Side-chain replacements in a minibinder against lipoprotein LpqN

The target was lipoprotein LpqN from Buchananella hordeovulneris.

Target sequence: MDKDGKAWLVSADGTYTIDMPEGFYSDSVATSTESPVVFRSSIDGSSVIYVTPRLDQPRVPSREEIEQALLGSLTNEPQIRDDLNEFAGGPAIVTQFKLLSSIHSGEPDFDGTILSVFTEIGGSVWAFSFTASTREEAEALMKQTADSLQKH

Starting binder sequence: SELRSKLARVKKILDEGLVVGVNKDDPKAKLIIDFLKVAKEAFDLSKKGELTEEIVEKRKQELIEKHGEELKEDVEERAEIIKEIFLNN

Predicted complex (target, then binder):
């Protein structure tokens, strides 16, 4: 059955699936063992979703752990989004970054955004990165992705 | 060598809980998803000492029936990978 997207994200045991947002396709059919799984938009070339299971994380990081990781940061202006604390009904911690782009370096109102999400799915920590040319688009990608999570 | 690489990848996926991106226009897309479920079942049974060749053969036939003759060779290859990883033939 085909839904709205061009690709699925699938957990290792096949239990969880996400129907990726419209127009997104995977660069790879197989698991990446050394890099995140990458989905790119065929509609908007600046939109990208990265997914990495975080087996080295026993739980979703606390706000304090994220704050500590961001010390010494950074021209990309990190901001913890306390208002974005859920993913598909589970706990999440979301950090917003400014998307740095040489193409848009002369555009002070450029609103490109990366949302970095840690969440728990099926007892495992997953890291998502939602990149888009505006904050609203990045937030929409996060919501669409979360809303499509299914357990089989 | 390609089989060895596939064996290592399947085991790593199962051991580490990795994720898979699957494009829907790949004619194997749904088979890949179903295979992950079968591989997980085999992994769990193998850890309990309960995996048998009969179980793998049964899942193979179910996959062939579900996915059709066009994918039969792919299903057979995947079943062989399961046997080699978990049954020590």
């Amino acid at each position: 059955m085909d839904k709205d997207g061009k690709a699925w994200l699938v957990s290792a045991d096949g239990t969880y699936t996400i129907d990726m947002p419209e127009g997104f396709y995977s660069d790879s059919v197989a698991t990446s063992t050394e890099s995140p799984v990458v989905f790119r938009s065929s509609i908007d070339g600046s939109s990208v979703i990265y997914v990495t299971p975080r087996l080295d994380q026993p739980r979703v990081p606390s706000r304090e752990e994220i704050e500590q990781a961001l010390l010494g940061s950074l021209t990309n202006e990190p901001q913890i989004r306390d208002d974005l604390n859920e993913f598909a009904g589970g706990p999440a911690i979301v950090t917003q970054f400014k998307l740095l782009s040489s193409i848009h370096s002369g555009e002070p109102d450029f609103d490109g955004t990366i949302l970095s999400v840690f969440t728990e799915i099926g007892g495992s920590v997953w890291a998502f990165s939602f990149t888009a040319s505006t904050r609203e688009e990045a937030e929409a990608l996060m919501k669409q992705t979360a809303d499509s999570l299914q357990k089989h | 060598s390609e089989l060895r690489s596939k064996l290592a990848r399947v085991k790593k996926i199962l051991d580490e809980g990795l994720v898979v991106g699957v494009n829907k226009d790949d004619p194997k897309a749904k088979l890949i998803i179903d295979f992950l479920k079968v591989a997980k079942e085999a992994f769990d049974l193998s850890k309990k000492g309960e995996l048998t060749e009969e179980i793998v053969e049964k899942r193979k036939q179910e996959l062939i029936e579900k996915h059709g003759e066009e994918l039969k060779e792919d299903v057979e290859e995947r079943a062989e990978i399961i046997k080699e990883i978990f049954l020590n033939n």

All structures and binding effects described here were computed, and none was measured.

The first mutant carried L7A, in helix 1 of the binder, and computed binding went up sharply. Neither Leu7 nor Ala7 made lasting contact with the target, so the interface did not explain the gain. The smaller side chain may have let the helix settle better within the binder. This mutant became the baseline, the design on which further replacements were made and judged.

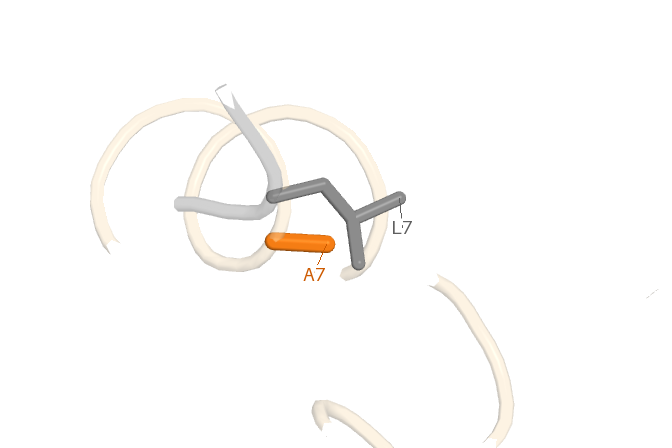
Close-up of L7A, with the old side chain gray and the new one orange; target residues, blue in the close-ups, are too distant to appear here. The close-ups each come from a single predicted structure, whose polar contacts are dashed; only those that persist from model to model count as bonds in the text.

G17L and L18R, made together in the loop after helix 1, sent computed binding far down. Gly17 had grazed target Ala12, Pro53 and Leu55, whereas Leu17 found no stable partner. Leu18 had formed a backbone hydrogen bond with target Ala12, but Arg18 bonded to the backbone of target Ala30. The binder shifted, gaining backbone bonds to target Trp8 and Val10 while its Val19 lost packing against target Leu9 and Val37. Losing that hydrophobic contact may have been costly, though neither replacement could be blamed alone. Both were dropped.

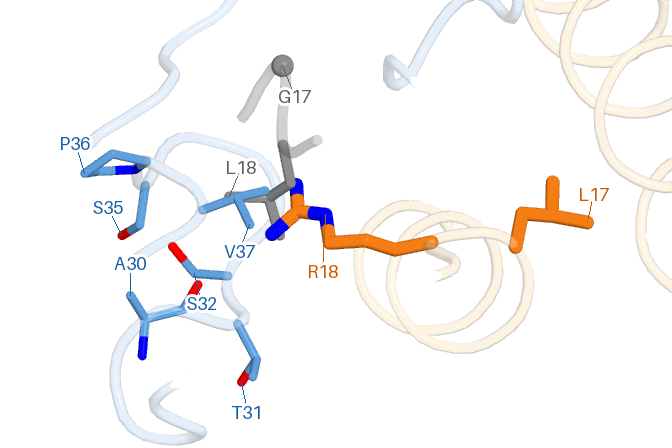
L18R and G17L, with the old binder laid onto the new pose, near target Ala30, Thr31, Ser32 and Val37.

With L18W alone, computed binding went down. Trp18 kept the backbone bond to target Ala12 and rested against target Pro53, so no lost contact accounted for the decline. The bulky indole may have fitted this loop less comfortably than leucine, which was retained.

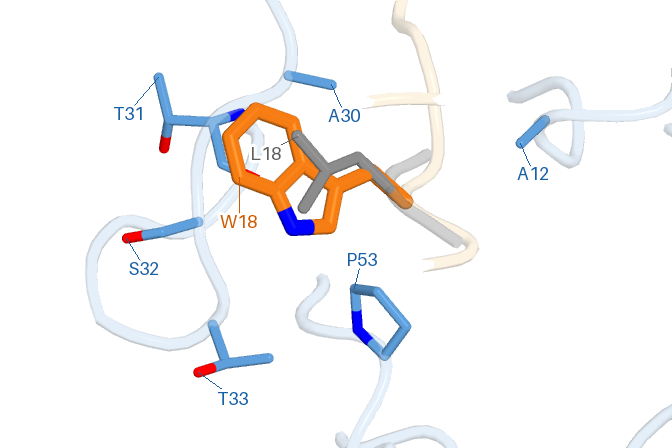
L18W beside target Ala12, Ala30, Thr31, Ser32, Thr33 and Pro53.

The next mutant combined G21V, in the binder's strand, with K30L, in helix 2, and computed binding went up. Gly21 had only skimmed the target, whereas Val21 packed against target Val37 and Phe39. Leu30 lay against target Trp8, as Lys30 had. Binder Val22 also gained contact with target Val10, and binder Asp25 formed a salt bridge with target Lys6 while nearing the like-charged Asp4. Contacts from binder Val19 to target Val37 and binder Asn23 to target Ser26 were lost. Valine suits a strand and leucine suits an aromatic neighbor, so either could have helped. Both entered the baseline.

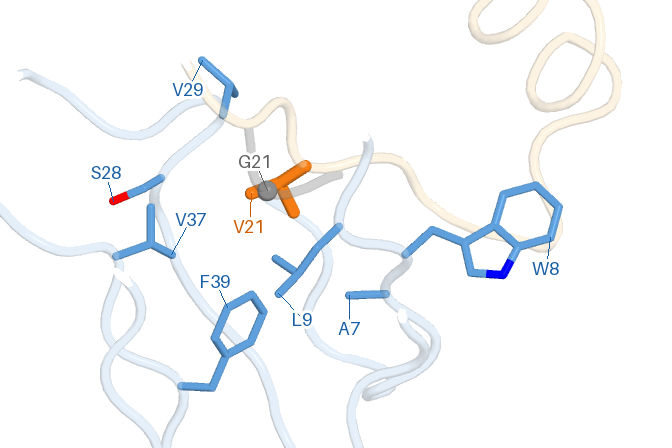
G21V among target Trp8, Leu9, Val37 and Phe39.

R9E left computed binding about level. This helix 1 position had no persistent target contact with either charge, which probably explained its tolerance. Binder Leu18 picked up packing against target Thr31 without evident benefit, and the baseline was kept.

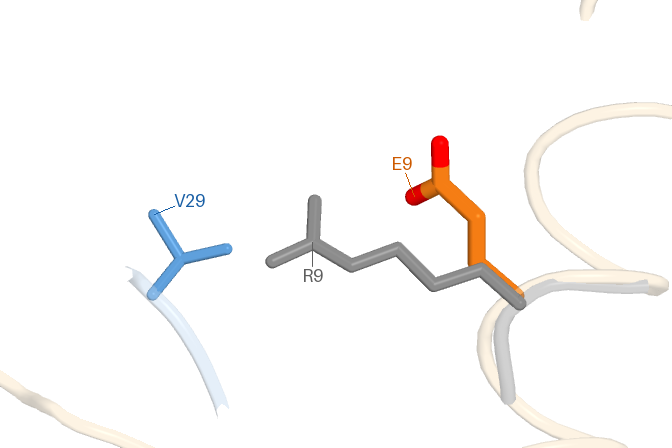
R9E with target Val29.

Computed binding fell steeply when K24Y, in the loop after the strand, was paired with I33S, in helix 2. In the baseline, Lys24 made a backbone bond with target Lys6, lay along target Lys6, Ala7 and Trp8, and formed a salt bridge with target Asp19. Ile33 covered target Trp8, Val10, Gly14, Thr17 and His152. The mutant could not be placed reliably on the target, so its contacts were unknown. Removing the charge, the hydrophobic side chain or both may have unseated it, and the pair was discarded.

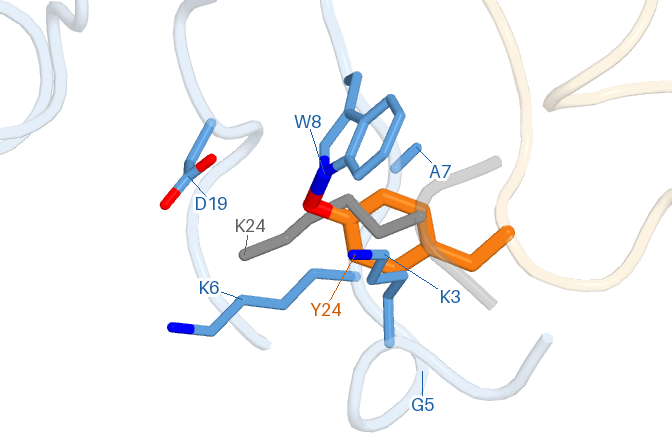
K24Y near target Lys6, Ala7, Trp8 and Asp19.

V20F, in the strand, also brought a large drop in computed binding. Phe20 preserved the backbone bond that Val20 made with target Val10, and the only loss was the packing of binder Lys24 on target Ala7. These contacts explained little, although a large ring may be hard to accommodate where binder and target strands pair. Val20 stayed.

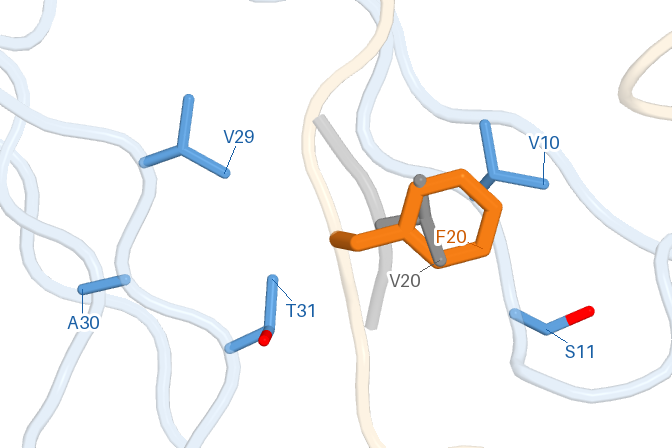
V20F beside target Val10, Ser11, Val29, Ala30 and Thr31.

Shortening a helix 1 side chain with E16D made no appreciable difference to computed binding. Glu16 had brushed target Thr33 and Leu55, and Asp16 brushed only Leu55. Binder Lys24 lost contact with target Ala7, and binder Asp25 lost both its salt bridge to target Lys6 and its proximity to target Asp4, suggesting that these interactions had little net value. The replacement was not adopted.

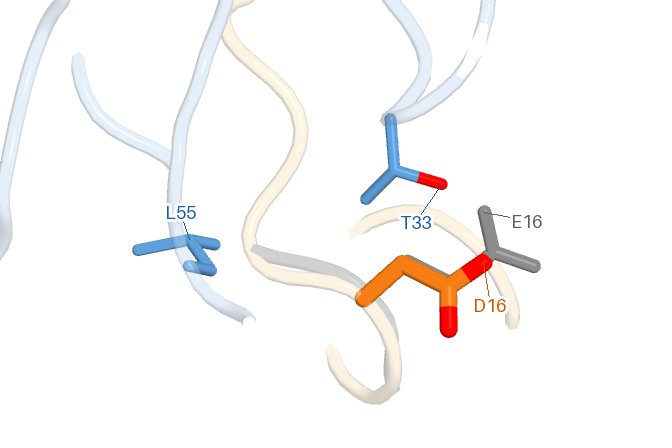
E16D with target Thr33 and Leu55.

The strand replacement V22Y drove computed binding far down. Like valine, Tyr22 bonded to the backbone of target Trp8 and packed against target Val10. Its binder neighbors Val21 and Lys24, however, lost contact with target Val37 and Ala7, respectively. These changes were modest for so large a fall, and the likelier cause was a poor fit of the ring in a space suited to valine. The baseline stood.

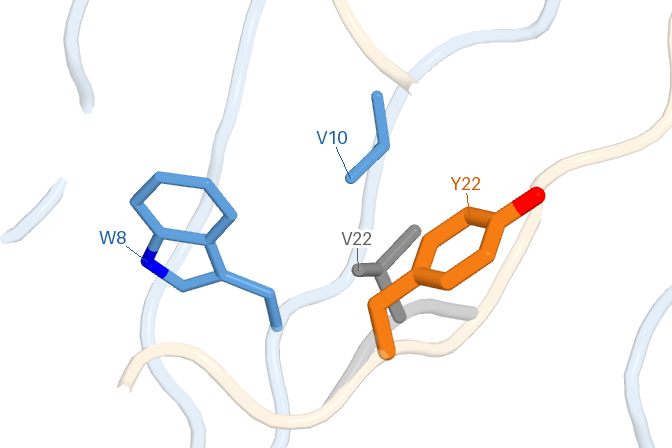
V22Y against target Trp8 and Val10.

A mutant with two loop replacements, L18Y and D25E, showed essentially unchanged computed binding. Tyr18 leaned on target Thr33, whereas Leu18 in this baseline leaned on target Ser32. Glu25 kept the salt bridge to target Lys6 and added packing against it. One loop contact thus seemed to substitute for another while the charge pairing survived, though opposing effects could not be excluded. Neither replacement was carried forward.

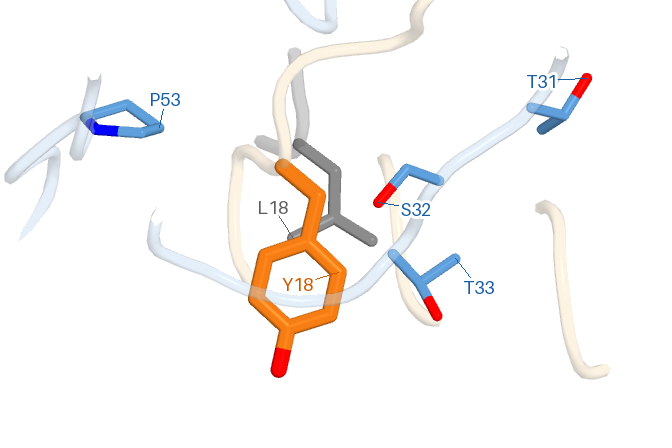
L18Y near target Thr31, Ser32, Thr33 and Pro53.

Computed binding went down with L36T, in helix 2. Leu36 had packed against target Val10 and Gly14, and Thr36 touched these as well as target Ala12 and Asp13. Elsewhere, binder Ile13 lost target Ala12, binder Val19 lost target Trp126, and binder Val22 exchanged packing on target Val10 for Trp8. The smaller, polar threonine probably gave poorer hydrophobic cover despite having more neighbors. Leucine was kept.

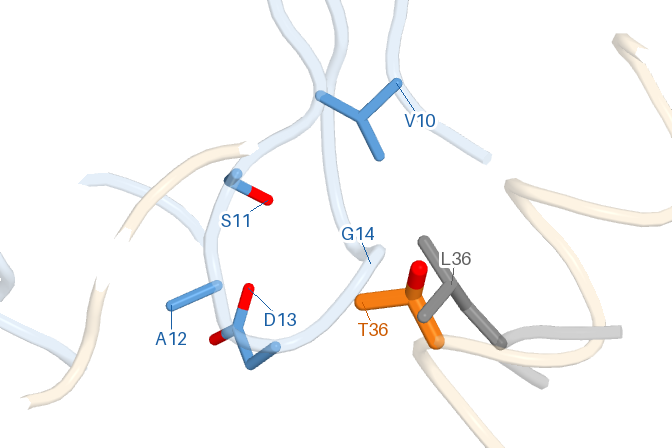
L36T beside target Val10, Ala12, Asp13 and Gly14.

At the same position, L36Y held computed binding roughly steady. Tyr36 sat against target Ala12 instead of Val10 and Gly14. Binder Arg9 gained contact with target Thr33, while binder Val19 and Lys24 lost target Leu9 and Ala7, respectively. Together with L36T, this suggested that a large, mostly nonpolar side chain mattered more here than its exact partners. The baseline did not change.

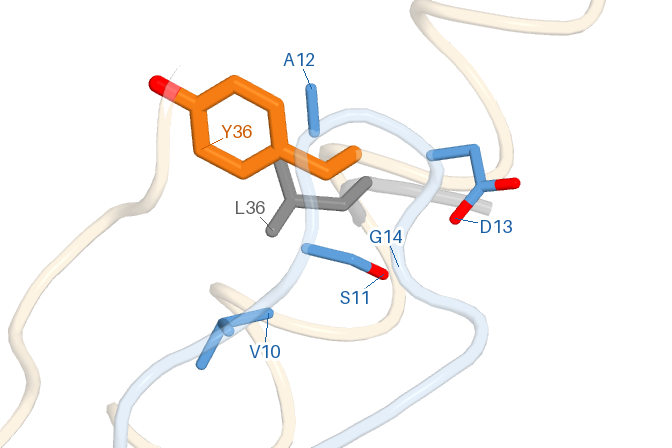
L36Y beside target Val10, Ala12, Asp13 and Gly14.

Combining V22Y with N23Y in the strand lowered computed binding greatly. Tyr22 retained the backbone bond to target Trp8 but lacked valine's packing on target Val10. Asn23 had hydrogen-bonded to target Asp2, whereas Tyr23 lay against target Lys3, Lys6, Ala7 and Tyr25 and bonded to the backbone of target Ser26. Among other changes, binder Ile33 lost contact with target Gly14. V22Y alone had already caused a large fall, so the new Tyr23 contacts evidently failed to rescue it. Both replacements were set aside.

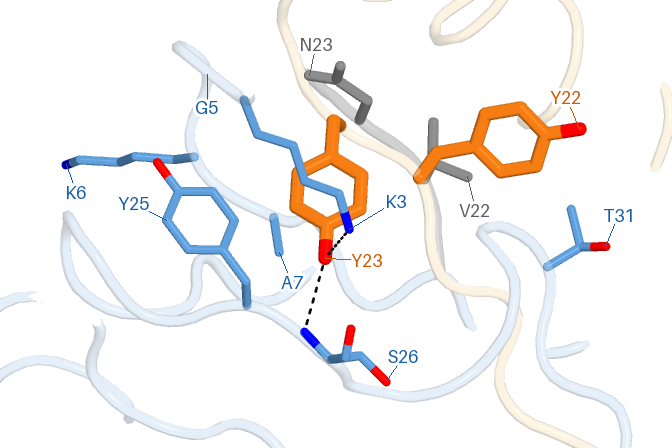
N23Y and V22Y with target Lys3, Lys6, Ala7, Tyr25 and Ser26.

With K24W, computed binding went down sharply. Trp24 maintained the backbone bond to target Lys6 and the packing on target Lys6 and Trp8, but lost target Ala7 and the salt bridge to target Asp19. Binder Asp25 also lost its bridge to target Lys6. Because the Ala7 contact and the Asp25 bridge had both vanished harmlessly in E16D, the missing charge opposite Asp19 was the most plausible cause, consistent with the mutant containing K24Y. Lys24 remained.

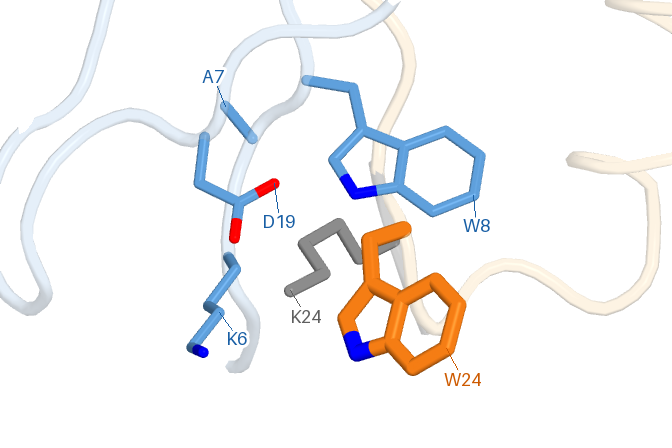
K24W near target Lys6, Ala7, Trp8 and Asp19.

I13F, in helix 1, and N23P, in the strand, together brought computed binding down. Ile13 had rested on target Ala12, but Phe13 held no regular contact. Pro23 gave up the hydrogen bond to target Asp2 and only grazed target Lys6 and Ala7. New packing of binder Leu18 on target Thr31, and of binder Val19 and Val20 on target Val10, did not compensate. Either the lost helix contact or a proline constraining the strand could have been responsible, and neither replacement was kept.

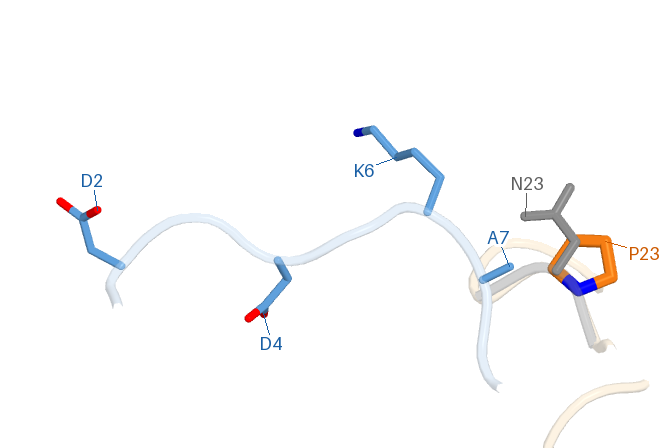
N23P with target Asp2, Asp4, Lys6 and Ala7.

Computed binding hardly moved with E16R. Where Glu16 had made only glancing contacts, Arg16 formed a salt bridge with target Glu34, while binder Val21 lost target Val37. A charge pair at the rim of an interface competes with water, which may explain the lack of benefit. Glu16 stayed in the baseline.

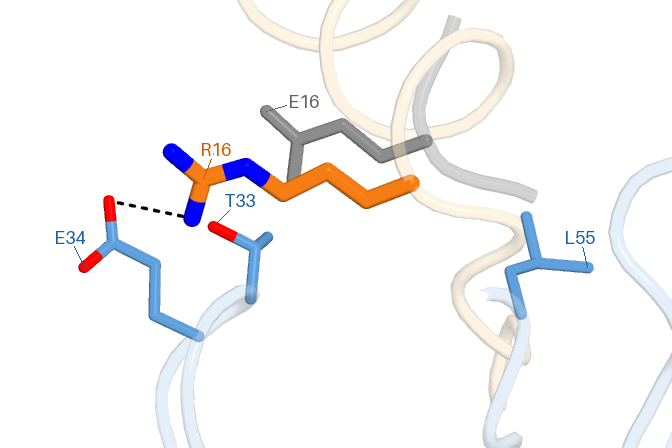
E16R beside target Thr33, Glu34 and Leu55.

V19P, in the loop leading into the strand, raised computed binding. Pro19 kept valine's contacts with target Leu9, Pro53 and Trp126 and added target Ala30, although binder Val21 and Lys24 lost target Val37 and Ala7, respectively. The proline ring probably fitted this hydrophobic patch well and may also have stiffened the loop in its bound shape. This mutant became the baseline.

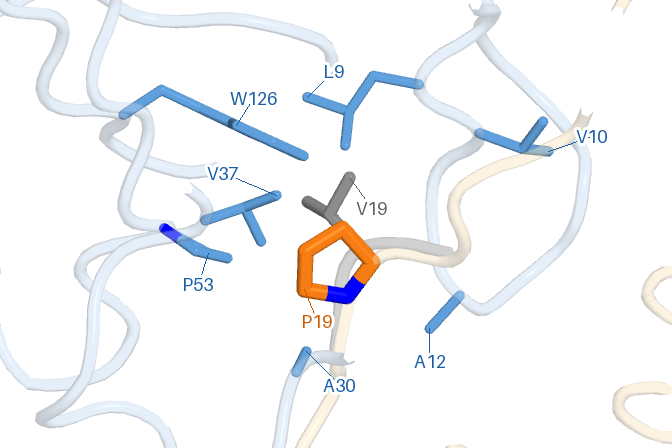
V19P among target Leu9, Ala30, Val37, Pro53 and Trp126.

The best design of the series carried L7A, V19P, G21V and K30L. Its computed binding was far above that of the starting binder, and its interface was predicted with confidence.

Final binder sequence: SELRSKAARVKKILDEGLPVVVNKDDPKALLIIDFLKVAKEAFDLSKKGELTEEIVEKRKQELIEKHGEELKEDVEERAEIIKEIFLNN

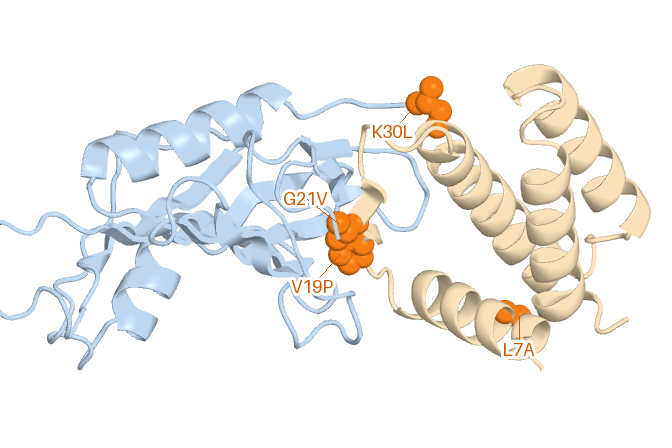
The whole final complex, with the target pale blue, the binder pale orange and the side chains that differ from the start as orange spheres.

Overall, the predictions favored a binder whose Val20, Val22 and Lys24 paired through the backbone with target Val10, Trp8 and Lys6. They preferred compact valines at binder positions 20 and 22 and a positive side chain at 24, facing target Asp19. Hydrophobic packing flanked this pairing, with binder Pro19 on target Leu9, Pro53 and Trp126, binder Ile33 across target Trp8 and Val10, and a large side chain such as leucine at binder position 36. Binder Val21 on target Phe39 and binder Leu30 on target Trp8 were favored as a pair, and alanine was preferred to leucine at binder position 7, away from the interface.

The predictions disfavored aromatic replacements at binder positions 20, 22 and 24, tryptophan at 18 and threonine at 36, as well as the combinations G17L with L18R and I13F with N23P. Charge changes at the peripheral binder positions 9 and 16 offered no computed advantage.